# Antibody variants against an IraD/Gp25-like domain-containing protein

The target, an IraD/Gp25-like domain-containing protein (residues written without a prefix): MVAEDESIRQAILLLISTVPGERVMRPSYGCLLHRLIFSPNDDTTAGLAIHYVRQALERWEPRIDILKIDAGRNETDPGRLDVSLAYRVRATLRTDELIIPVRLTDEVPA

The starting antibody Fv (heavy chain H: and light chain L:, each numbered sequentially): VH: QVQLQESGPGLVKPSQTLSLTCSFSGFSLSTQGLAVGWIRQPSGKGLEWLAHISWRGKEFYNPSLKSRLTISKDTSKNQVSLKITSVTAADTAVYFCARRVIIIQTFDSWGQGTLVTVSS VL: DIQMTQSTSSLSASVGDRVTITCRASQSISSLLNWYQQKPGKAVKLLIYWALILHSGVPSRFSGSGSGTDYTLTISSLQQEDFATYFCQQTHRAPFTFGQGTKLEIK

Predicted structure:
Amino acid sequence: MVAEDESIRQAILLLISTVPGERVMRPSYGCLLHRLIFSPNDDTTAGLAIHYVRQALERWEPRIDILKIDAGRNETDPGRLDVSLAYRVRATLRTDELIIPVRLTDEVPA
Amino acid sequence: QVQLQESGPGLVKPSQTLSLTCSFSGFSLSTQGLAVGWIRQPSGKGLEWLAHISWRGKEFYNPSLKSRLTISKDTSKNQVSLKITSVTAADTAVYFCARRVIIIQTFDSWGQGTLVTVSS
Amino acid sequence: DIQMTQSTSSLSASVGDRVTITCRASQSISSLLNWYQQKPGKAVKLLIYWALILHSGVPSRFSGSGSGTDYTLTISSLQQEDFATYFCQQTHRAPFTFGQGTKLEIK
Repeated sequence: MVAEDESIRQAILLLISTVPGERVMRPSYGCLLHRLIFSPNDDTTAGLAIHYVRQALERWEPRIDILKIDAGRNETDPGRLDVSLAYRVRATLRTDELIIPVRLTDEVPA
Repeated sequence: QVQLQESGPGLVKPSQTLSLTCSFSGFSLSTQGLAVGWIRQPSGKGLEWLAHISWRGKEFYNPSLKSRLTISKDTSKNQVSLKITSVTAADTAVYFCARRVIIIQTFDSWGQGTLVTVSS
Repeated sequence: DIQMTQSTSSLSASVGDRVTITCRASQSISSLLNWYQQKPGKAVKLLIYWALILHSGVPSRFSGSGSGTDYTLTISSLQQEDFATYFCQQTHRAPFTFGQGTKLEIK
């Protein structure tokens, strides 16, 4: 993976994991995934997760083309929603994929 | 700017109850998706998660210590407290409080720790 | 409980070296693995979460890798400020357990 592709991958992960207001210099930077805490782990919540990730990327990560965003309940952890993202780096035309493990409850699995 | 600060008694006698307080600033425990917890480190040893309490007041404890631990919060004072009953020398450690961000499952901001010694 | 093993308790290295620290879980933790840096008398710092993601403000010389049970933290060009103890932690199942730590010392 070239250095630009790795830098973009890290920026995407940082963006998606940042709550808006956490950055003093850029208070709107981030992703609204935190709003999904305590939502049912169903198709509506998956659709909202896709929407929030797309919204953040379209606003804050101009160096990529979004190829696919999907989301579904983790097979073995009902409190975990897995968001999958496929994207292409515009400058290099290479593609990459990410899985983002979103915790929907404050419960801790034993 | 997120900051956490531990306070405690410094020295506690065996069989007594150890009381610790975490005072924090730069965030509120009314904020959805946050928690504050306690981790300890005996001298020259690893880190041990003790407990955390979520923004809505849900309490989570290390099962090995659960019978001796009580965690509580005072959201209006930005404080979280931990009590450990029936202490022994094994409870001598540096005690850290830390903020947990639930959606990403991390302890992302820590206090500098406070040493508690259990000695007769 | 999920045991986290850092098989190396200390490493000696020089400024500019590439350093790799390993962590093994006793069962799969689905990449729910954090790395922390600890210096004496200082607050513990989060470096990496979800095995891969650099926390805000962490220098790009730090990187994480791994999946399943085997994870690594890499420092690509060691700096003077990187001499510290490094802990891994799983957050897949309670209790959230830490590795014993790897102390990185000046050679």

All structures and binding changes described here were predicted by computation, and none was confirmed by measurement.

## CDR-L2 and the helix around Leu13

In a word, the prediction for L:Ile53Val was "better". The isoleucine in CDR-L2 had rested against the target's Leu13, whereas valine touched both Leu13 and Leu14. Being one carbon smaller, it may have settled more easily against this hydrophobic stretch of helix. Across the interface, H:Ile102 traded its contact with Ile37 for one with Arg103. This mutant became the current lead.

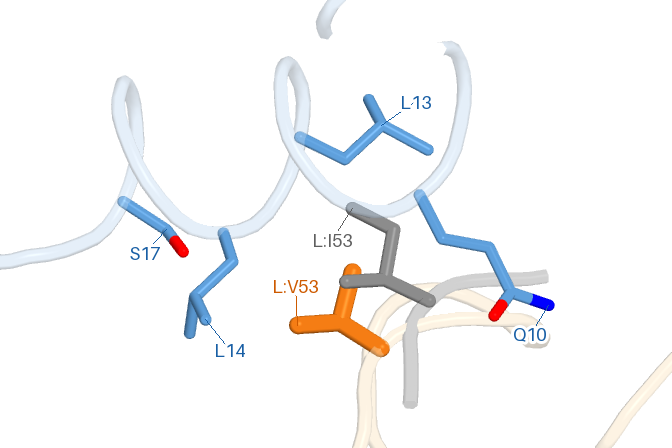
L:Ile53Val beside Gln10, Leu13, Leu14 and Ser17, with the old side chain in gray, the new one in orange and target residues in blue. The close-ups each come from a single predicted structure, whose polar contacts are dashed; the discussion ignores those that don't recur across predictions.

Next came the neighbouring swap L:Leu52Tyr, for which predicted binding worsened. Tyrosine kept the leucine's contact with Leu13, and its backbone hydrogen-bonded to Gln10, but the backbone hydrogen bond between H:Ile103 and Arg103 disappeared. The larger ring may have been hard to accommodate without shifting the antibody. Leucine stayed.

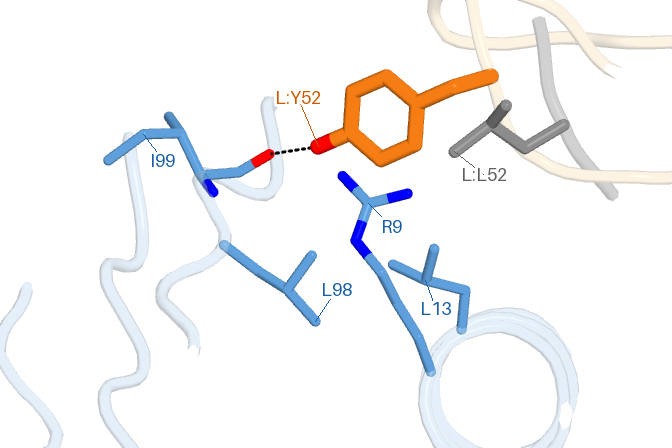
L:Leu52Tyr with the target's Arg9, Leu13, Leu98 and Ile99.

With L:Ser30Ile and L:Leu54Ile introduced together, modelled affinity fell. In the current lead, L:Ser30 in CDR-L1 had only grazed Arg80, and L:Leu54 in CDR-L2 had only grazed Leu14. L:Ile30 now lay against Arg80, while L:Ile54 met Gln10 and bonded to it through its backbone. These closer contacts did not explain the decline, and neither swap was kept.

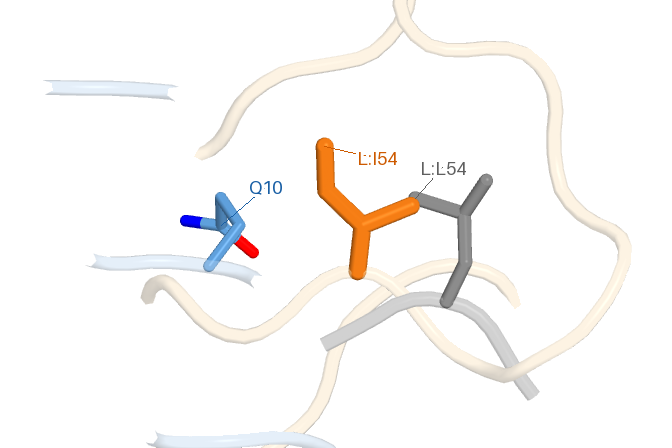
L:Leu54Ile next to the target's Gln10.

The predicted consequence of H:Ser54Asn with L:Trp50Asn was greatly weakened binding. H:Ser54 in CDR-H2 had hydrogen-bonded to Asp106, and L:Trp50 in CDR-L2 had covered Ser17 and Ile100. The mutant could not be placed reliably on the target, so its contacts were unknown. Losing the broad tryptophan ring was a plausible cause, though inseparable from the heavy-chain swap. Both were dropped.

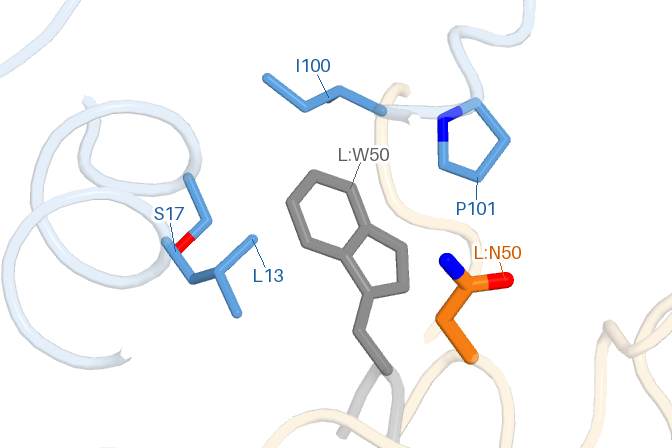
L:Trp50Asn with the target's Leu13, Ser17, Ile100 and Pro101.

## The target's C-terminal loop

For L:Arg93Lys in CDR-L3, the computed call was binding about level with the current lead. Arginine and lysine both leaned on Ala110, and neither formed a salt bridge. Either long side chain could apparently supply this modest contact. Arginine was retained.

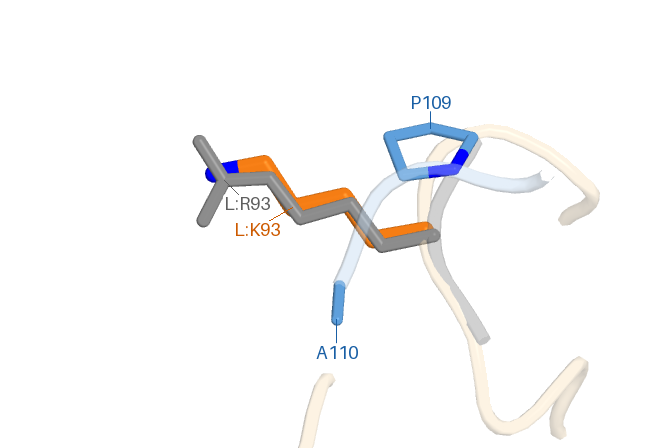
L:Arg93Lys near the target's Pro109 and Ala110.

H:Phe60Tyr and L:Leu52Phe were entered together, and expected affinity worsened. H:Phe60 in CDR-H2 had lain along Asp106 and Glu107, and L:Leu52 against Leu13. No trustworthy arrangement emerged for the mutant. The result fitted the idea that an aromatic ring suited L:52 poorly, although the added hydroxyl at H:60 could also have contributed. The pair was set aside.

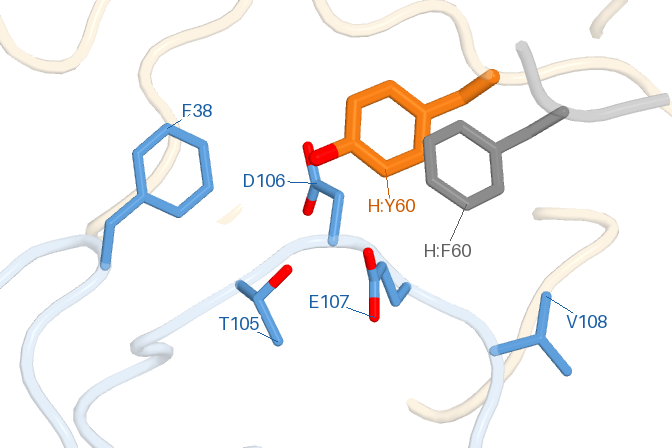
H:Phe60Tyr with the target's Phe38 and Thr105 through Val108.

One word summed up the prediction for L:Phe96Val: neutral. The CDR-L3 phenylalanine had touched Val108, while the shorter valine found no lasting partner. H:His52 replaced H:Ser54 as a hydrogen-bond partner of Asp106, and H:Gln32 lost its bond to the Ile37 backbone but met His34. Either the ring contributed little or these adjustments made up for it. The current lead stood.

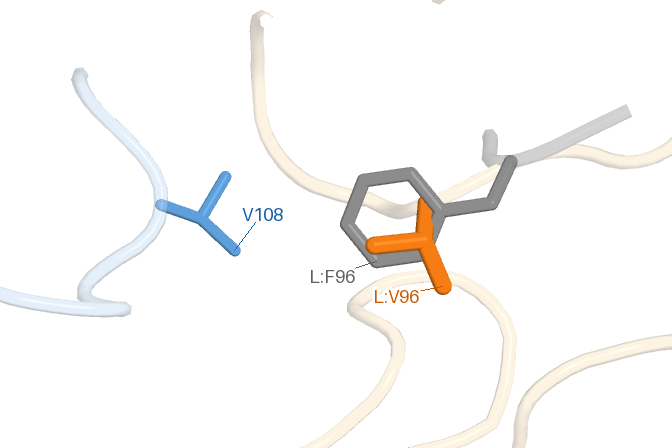
L:Phe96Val opposite the target's Val108.

In the case of H:Ile102Tyr with L:Arg93Val, predicted binding held. H:Ile102 in CDR-H3 had contacted Arg103 and Asp106; tyrosine reached Ile37 and Phe38 and hydrogen-bonded to Asp106. L:Val93 touched Pro109 where arginine had touched Ala110. Asp106 again exchanged H:Ser54 for H:His52, and H:Gln32 moved its hydrogen bond from the backbone of Ile37 to that of Arg35. Gains and losses may have cancelled, and neither swap was carried forward.

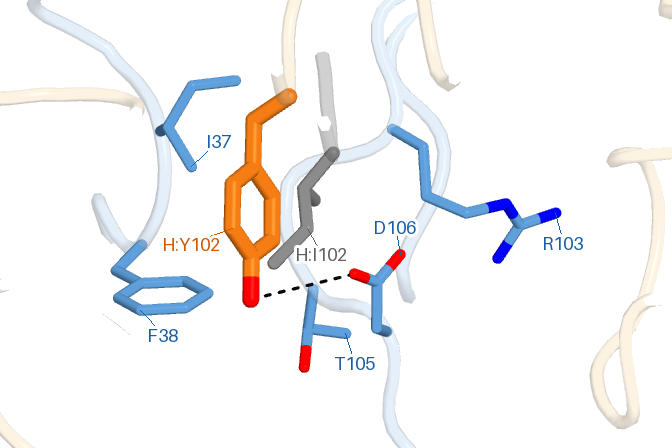
H:Ile102Tyr among the target's Ile37, Phe38, Arg103, Thr105 and Asp106.

## The surface around Ser17

With the framework swap L:Tyr49Lys in place, computed affinity fell. Lysine preserved both the contact and the hydrogen bond with Ser17, but nearby L:Leu52 came away from Leu13. This suggested that the hydrogen bond alone was insufficient, and that the rigid tyrosine ring helped support CDR-L2 against the helix. Tyrosine stayed.

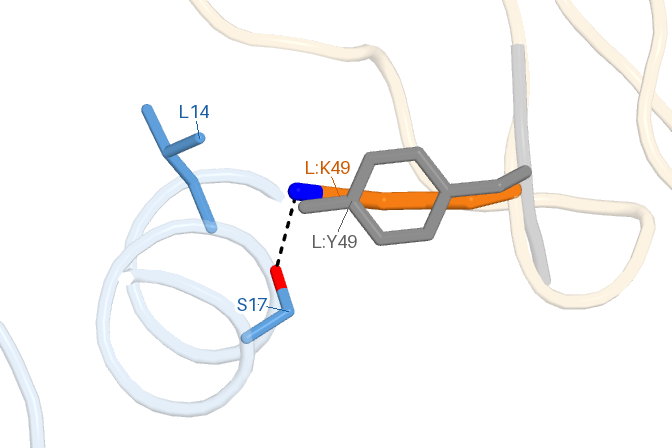
L:Tyr49Lys beside the target's Leu14 and Ser17.

H:Ile104Leu in CDR-H3 resulted in weaker predicted binding. Both isomers sat against Ser17, but the adjacent H:Ile103 lost its contact with Ile37 and its backbone hydrogen bond to Arg103. Isoleucine branches closer to the backbone than leucine does, which may have helped hold the loop in shape. The swap was not adopted.

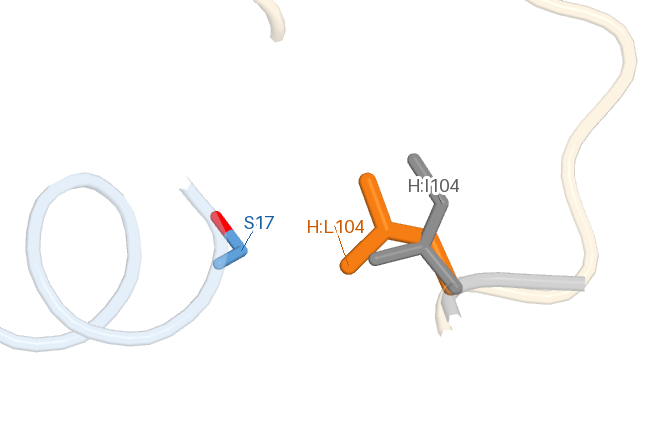
H:Ile104Leu against the target's Ser17.

The call on H:Ile103Phe was a large predicted improvement over the current lead. Isoleucine had contacted Leu33, His34, Ile37 and Val102. Phenylalanine kept Leu33, His34 and Val102 and reached Ser17, giving up Ile37 and the backbone bond to Arg103. The larger, flat side chain probably filled this mostly hydrophobic site better, and the backbone bond appeared dispensable. Elsewhere, L:Ser30 gained a hydrogen bond to Arg80, and H:Trp55 left Ile37 and Asp106. This mutant became the current lead, with L:Val53 still in place.

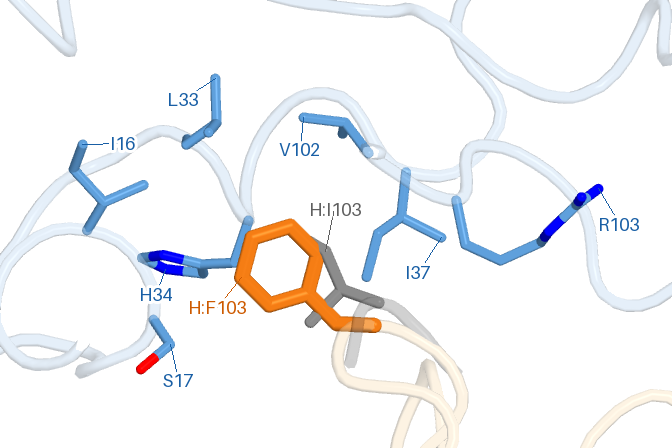
H:Ile103Phe among the target's Ile16, Ser17, Leu33, His34, Ile37, Val102 and Arg103.

## The CDR3 loops and their neighbours

L:Ala94Trp was tried next, and modelled affinity was maintained. The backbone hydrogen bond from this CDR-L3 position to Pro109 survived, and the ring added contacts with Val108 and Ala110. L:Trp50 gained Pro101, while H:Ser54 stopped pressing on Asp106 and L:His92 lost a hydrogen bond to Arg80. There seemed to be room for bulk here but no net reward, so alanine remained.

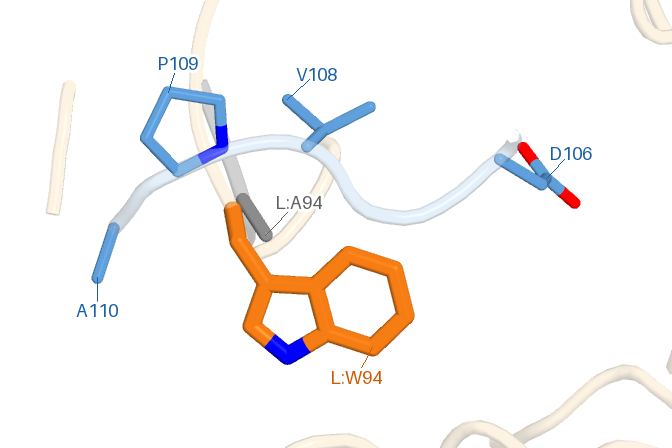
L:Ala94Trp with the target's Asp106, Val108, Pro109 and Ala110.

For H:Ile102His with L:Arg93Leu, the one-word prediction was "worse". Histidine kept the isoleucine's contact with Arg103, exchanged Asp106 for Ile37 and Phe38, and hydrogen-bonded to the backbones of Arg103 and Thr105. L:Leu93 kept Pro109 but lacked the Ala110 contact and Thr76 hydrogen bond that arginine made in the current lead. H:Ser54 also let go of Asp106. The new bonds may not have repaid these losses, but neither swap could be blamed alone, and both were discarded.

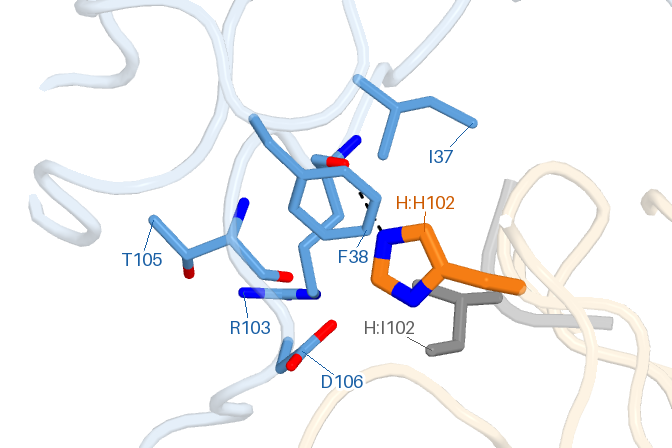
H:Ile102His among the target's Ile37, Phe38, Arg103, Thr105 and Asp106.

The next mutant combined H:Ile104Asn with L:Leu32Glu, and predicted binding worsened sharply. Asparagine lost the isoleucine's hold on Ser17 and found no stable replacement. In CDR-L1, glutamate kept the leucine's contact with Pro101 and formed salt bridges with Arg80 and Arg103. Meanwhile, L:Arg93 came close to the like-charged Arg103, H:Gln32 lost its bond to the Ile37 backbone, and CDR-H2 shed contacts with Phe38 and Asp106. Burying polar groups in place of hydrophobic ones may have cost more than the salt bridges returned. Neither swap was kept.

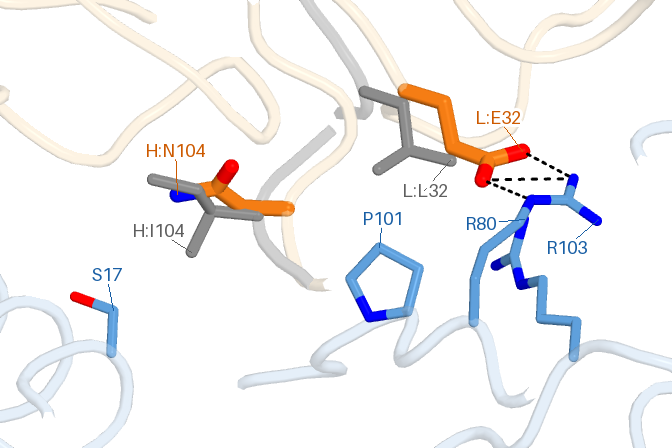
L:Leu32Glu and H:Ile104Asn with the target's Ser17, Arg80, Pro101 and Arg103.

With L:Tyr49Gln introduced, expected affinity fell steeply. Glutamine scarcely reached Ser17 and lost the tyrosine's hydrogen bond to it. H:Phe103 also parted from Ser17, and L:Trp50 from Leu13, although the heavy chain gained contacts with Arg103, Asp106 and Val108. As with lysine, removing the ring loosened a neighbour's hold on Leu13, which again pointed to a supporting role for tyrosine. The current lead was unchanged.

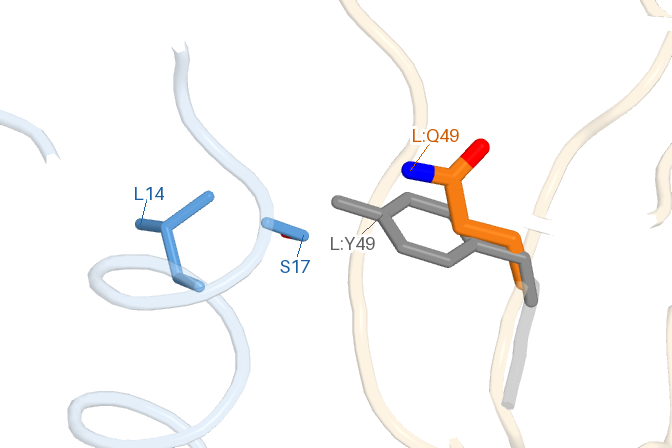
L:Tyr49Gln beside the target's Leu14 and Ser17.

## The charged patches at Arg80 and Asp106

The computed consequence of H:Arg56Gln with L:Ser30Glu was stronger binding. H:Arg56 in CDR-H2 had rested on Phe38 and formed a salt bridge with Asp106, whereas glutamine merely brushed Phe38. At L:30, glutamate turned a hydrogen bond with Arg80 into a salt bridge. L:Trp50 and L:Leu52 picked up Pro101 and Gln10 respectively, while H:Ser54 and H:Lys58 lost packing against Asp106 and H:Phe103 left Ser17. The new charge pair was a plausible source of the gain, but neither swap was tested alone. Both passed into the current lead.

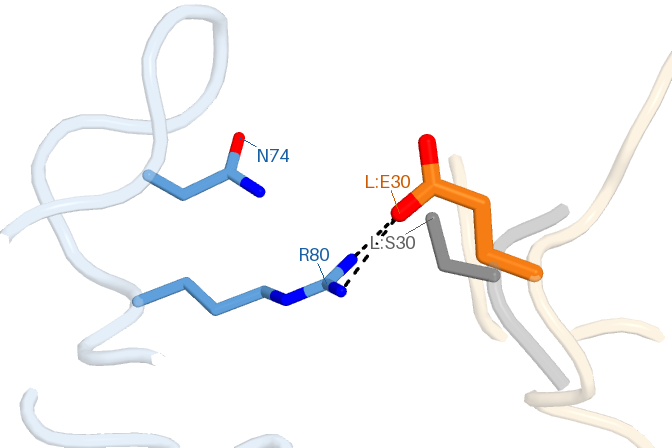
L:Ser30Glu near the target's Asn74 and Arg80.

For L:Phe96Trp, the call was weaker predicted binding than the current lead. The larger ring contacted Asp106 instead of Val108. H:Ile102 lost Asp106, H:Lys58 lost its salt bridge to Glu107 and L:Trp50 lost Pro101, while CDR-H2 gained contacts with Ile37 and Phe38. Since valine had been tolerated here, excess bulk displacing the neighbours seemed the likelier problem. Phenylalanine stayed.

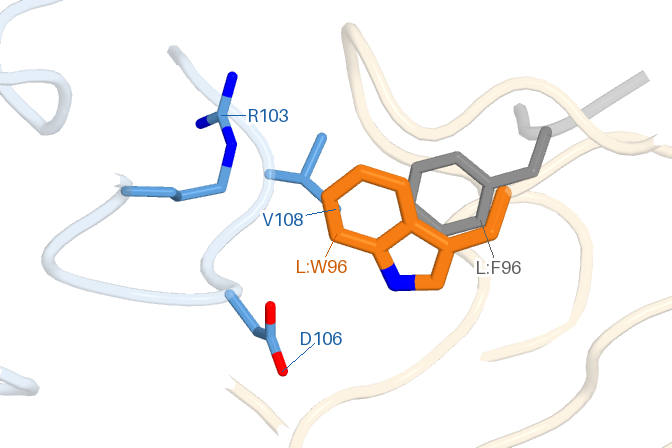
L:Phe96Trp with the target's Arg103, Asp106 and Val108.

## The whole interface

The best design overall carried L:Ile53Val, H:Ile103Phe, H:Arg56Gln and L:Ser30Glu. It was predicted to bind far better than the starting antibody, and its interface was modelled with confidence.

Its sequence: VH: QVQLQESGPGLVKPSQTLSLTCSFSGFSLSTQGLAVGWIRQPSGKGLEWLAHISWQGKEFYNPSLKSRLTISKDTSKNQVSLKITSVTAADTAVYFCARRVIFIQTFDSWGQGTLVTVSS VL: DIQMTQSTSSLSASVGDRVTITCRASQSIESLLNWYQQKPGKAVKLLIYWALVLHSGVPSRFSGSGSGTDYTLTISSLQQEDFATYFCQQTHRAPFTFGQGTKLEIK

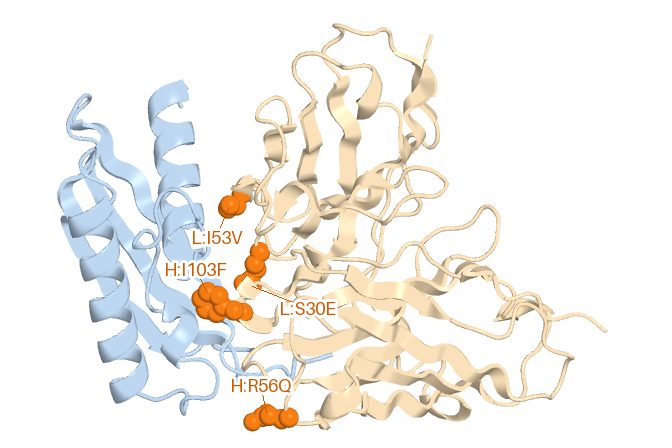
The whole final complex, with the target in pale blue, the binder in pale orange and the side chains that differ from the start as orange spheres.

## What the target wants from a binder

The predictions favored hydrophobic side chains sized to their sites. The clearest cases were phenylalanine at H:103, against Leu33, His34 and Val102, and the compact valine at L:53, against Leu13 and Leu14. Near Ser17 they preferred tyrosine at L:49, offering both a ring and a hydrogen bond, and isoleucine at H:104, even though the latter was not among the final design's direct contacts. L:Trp50 spanned Leu13, Ser17, Ile100 and Pro101, and L:Leu32 also met Pro101. Both looked worth keeping, although each was replaced only in a double mutant.

Among the polar positions, the predictions favored an acidic residue at L:30 facing Arg80, in combination with a neutral glutamine at H:56. The best design also paired H:Lys58 with Glu107 and held hydrogen bonds from H:Gln32 to the Ile37 backbone, from L:Arg93 to Thr76, and between the backbones of L:Ala94 and Pro109. CDR-L3 allowed some latitude, since lysine at L:93, tryptophan at L:94 and valine at L:96 each left predicted binding about the same.

The predictions argued against flexible polar replacements for L:Tyr49, tryptophan at L:96 and even the conservative leucine at H:104. With less certainty, because paired swaps supplied some or all of the evidence, they also disfavored aromatic rings at L:52 and polar residues at L:32, L:50 or H:104. Added hydrogen bonds and salt bridges did not reliably improve predicted binding, so each needed weighing against the packing it disturbed.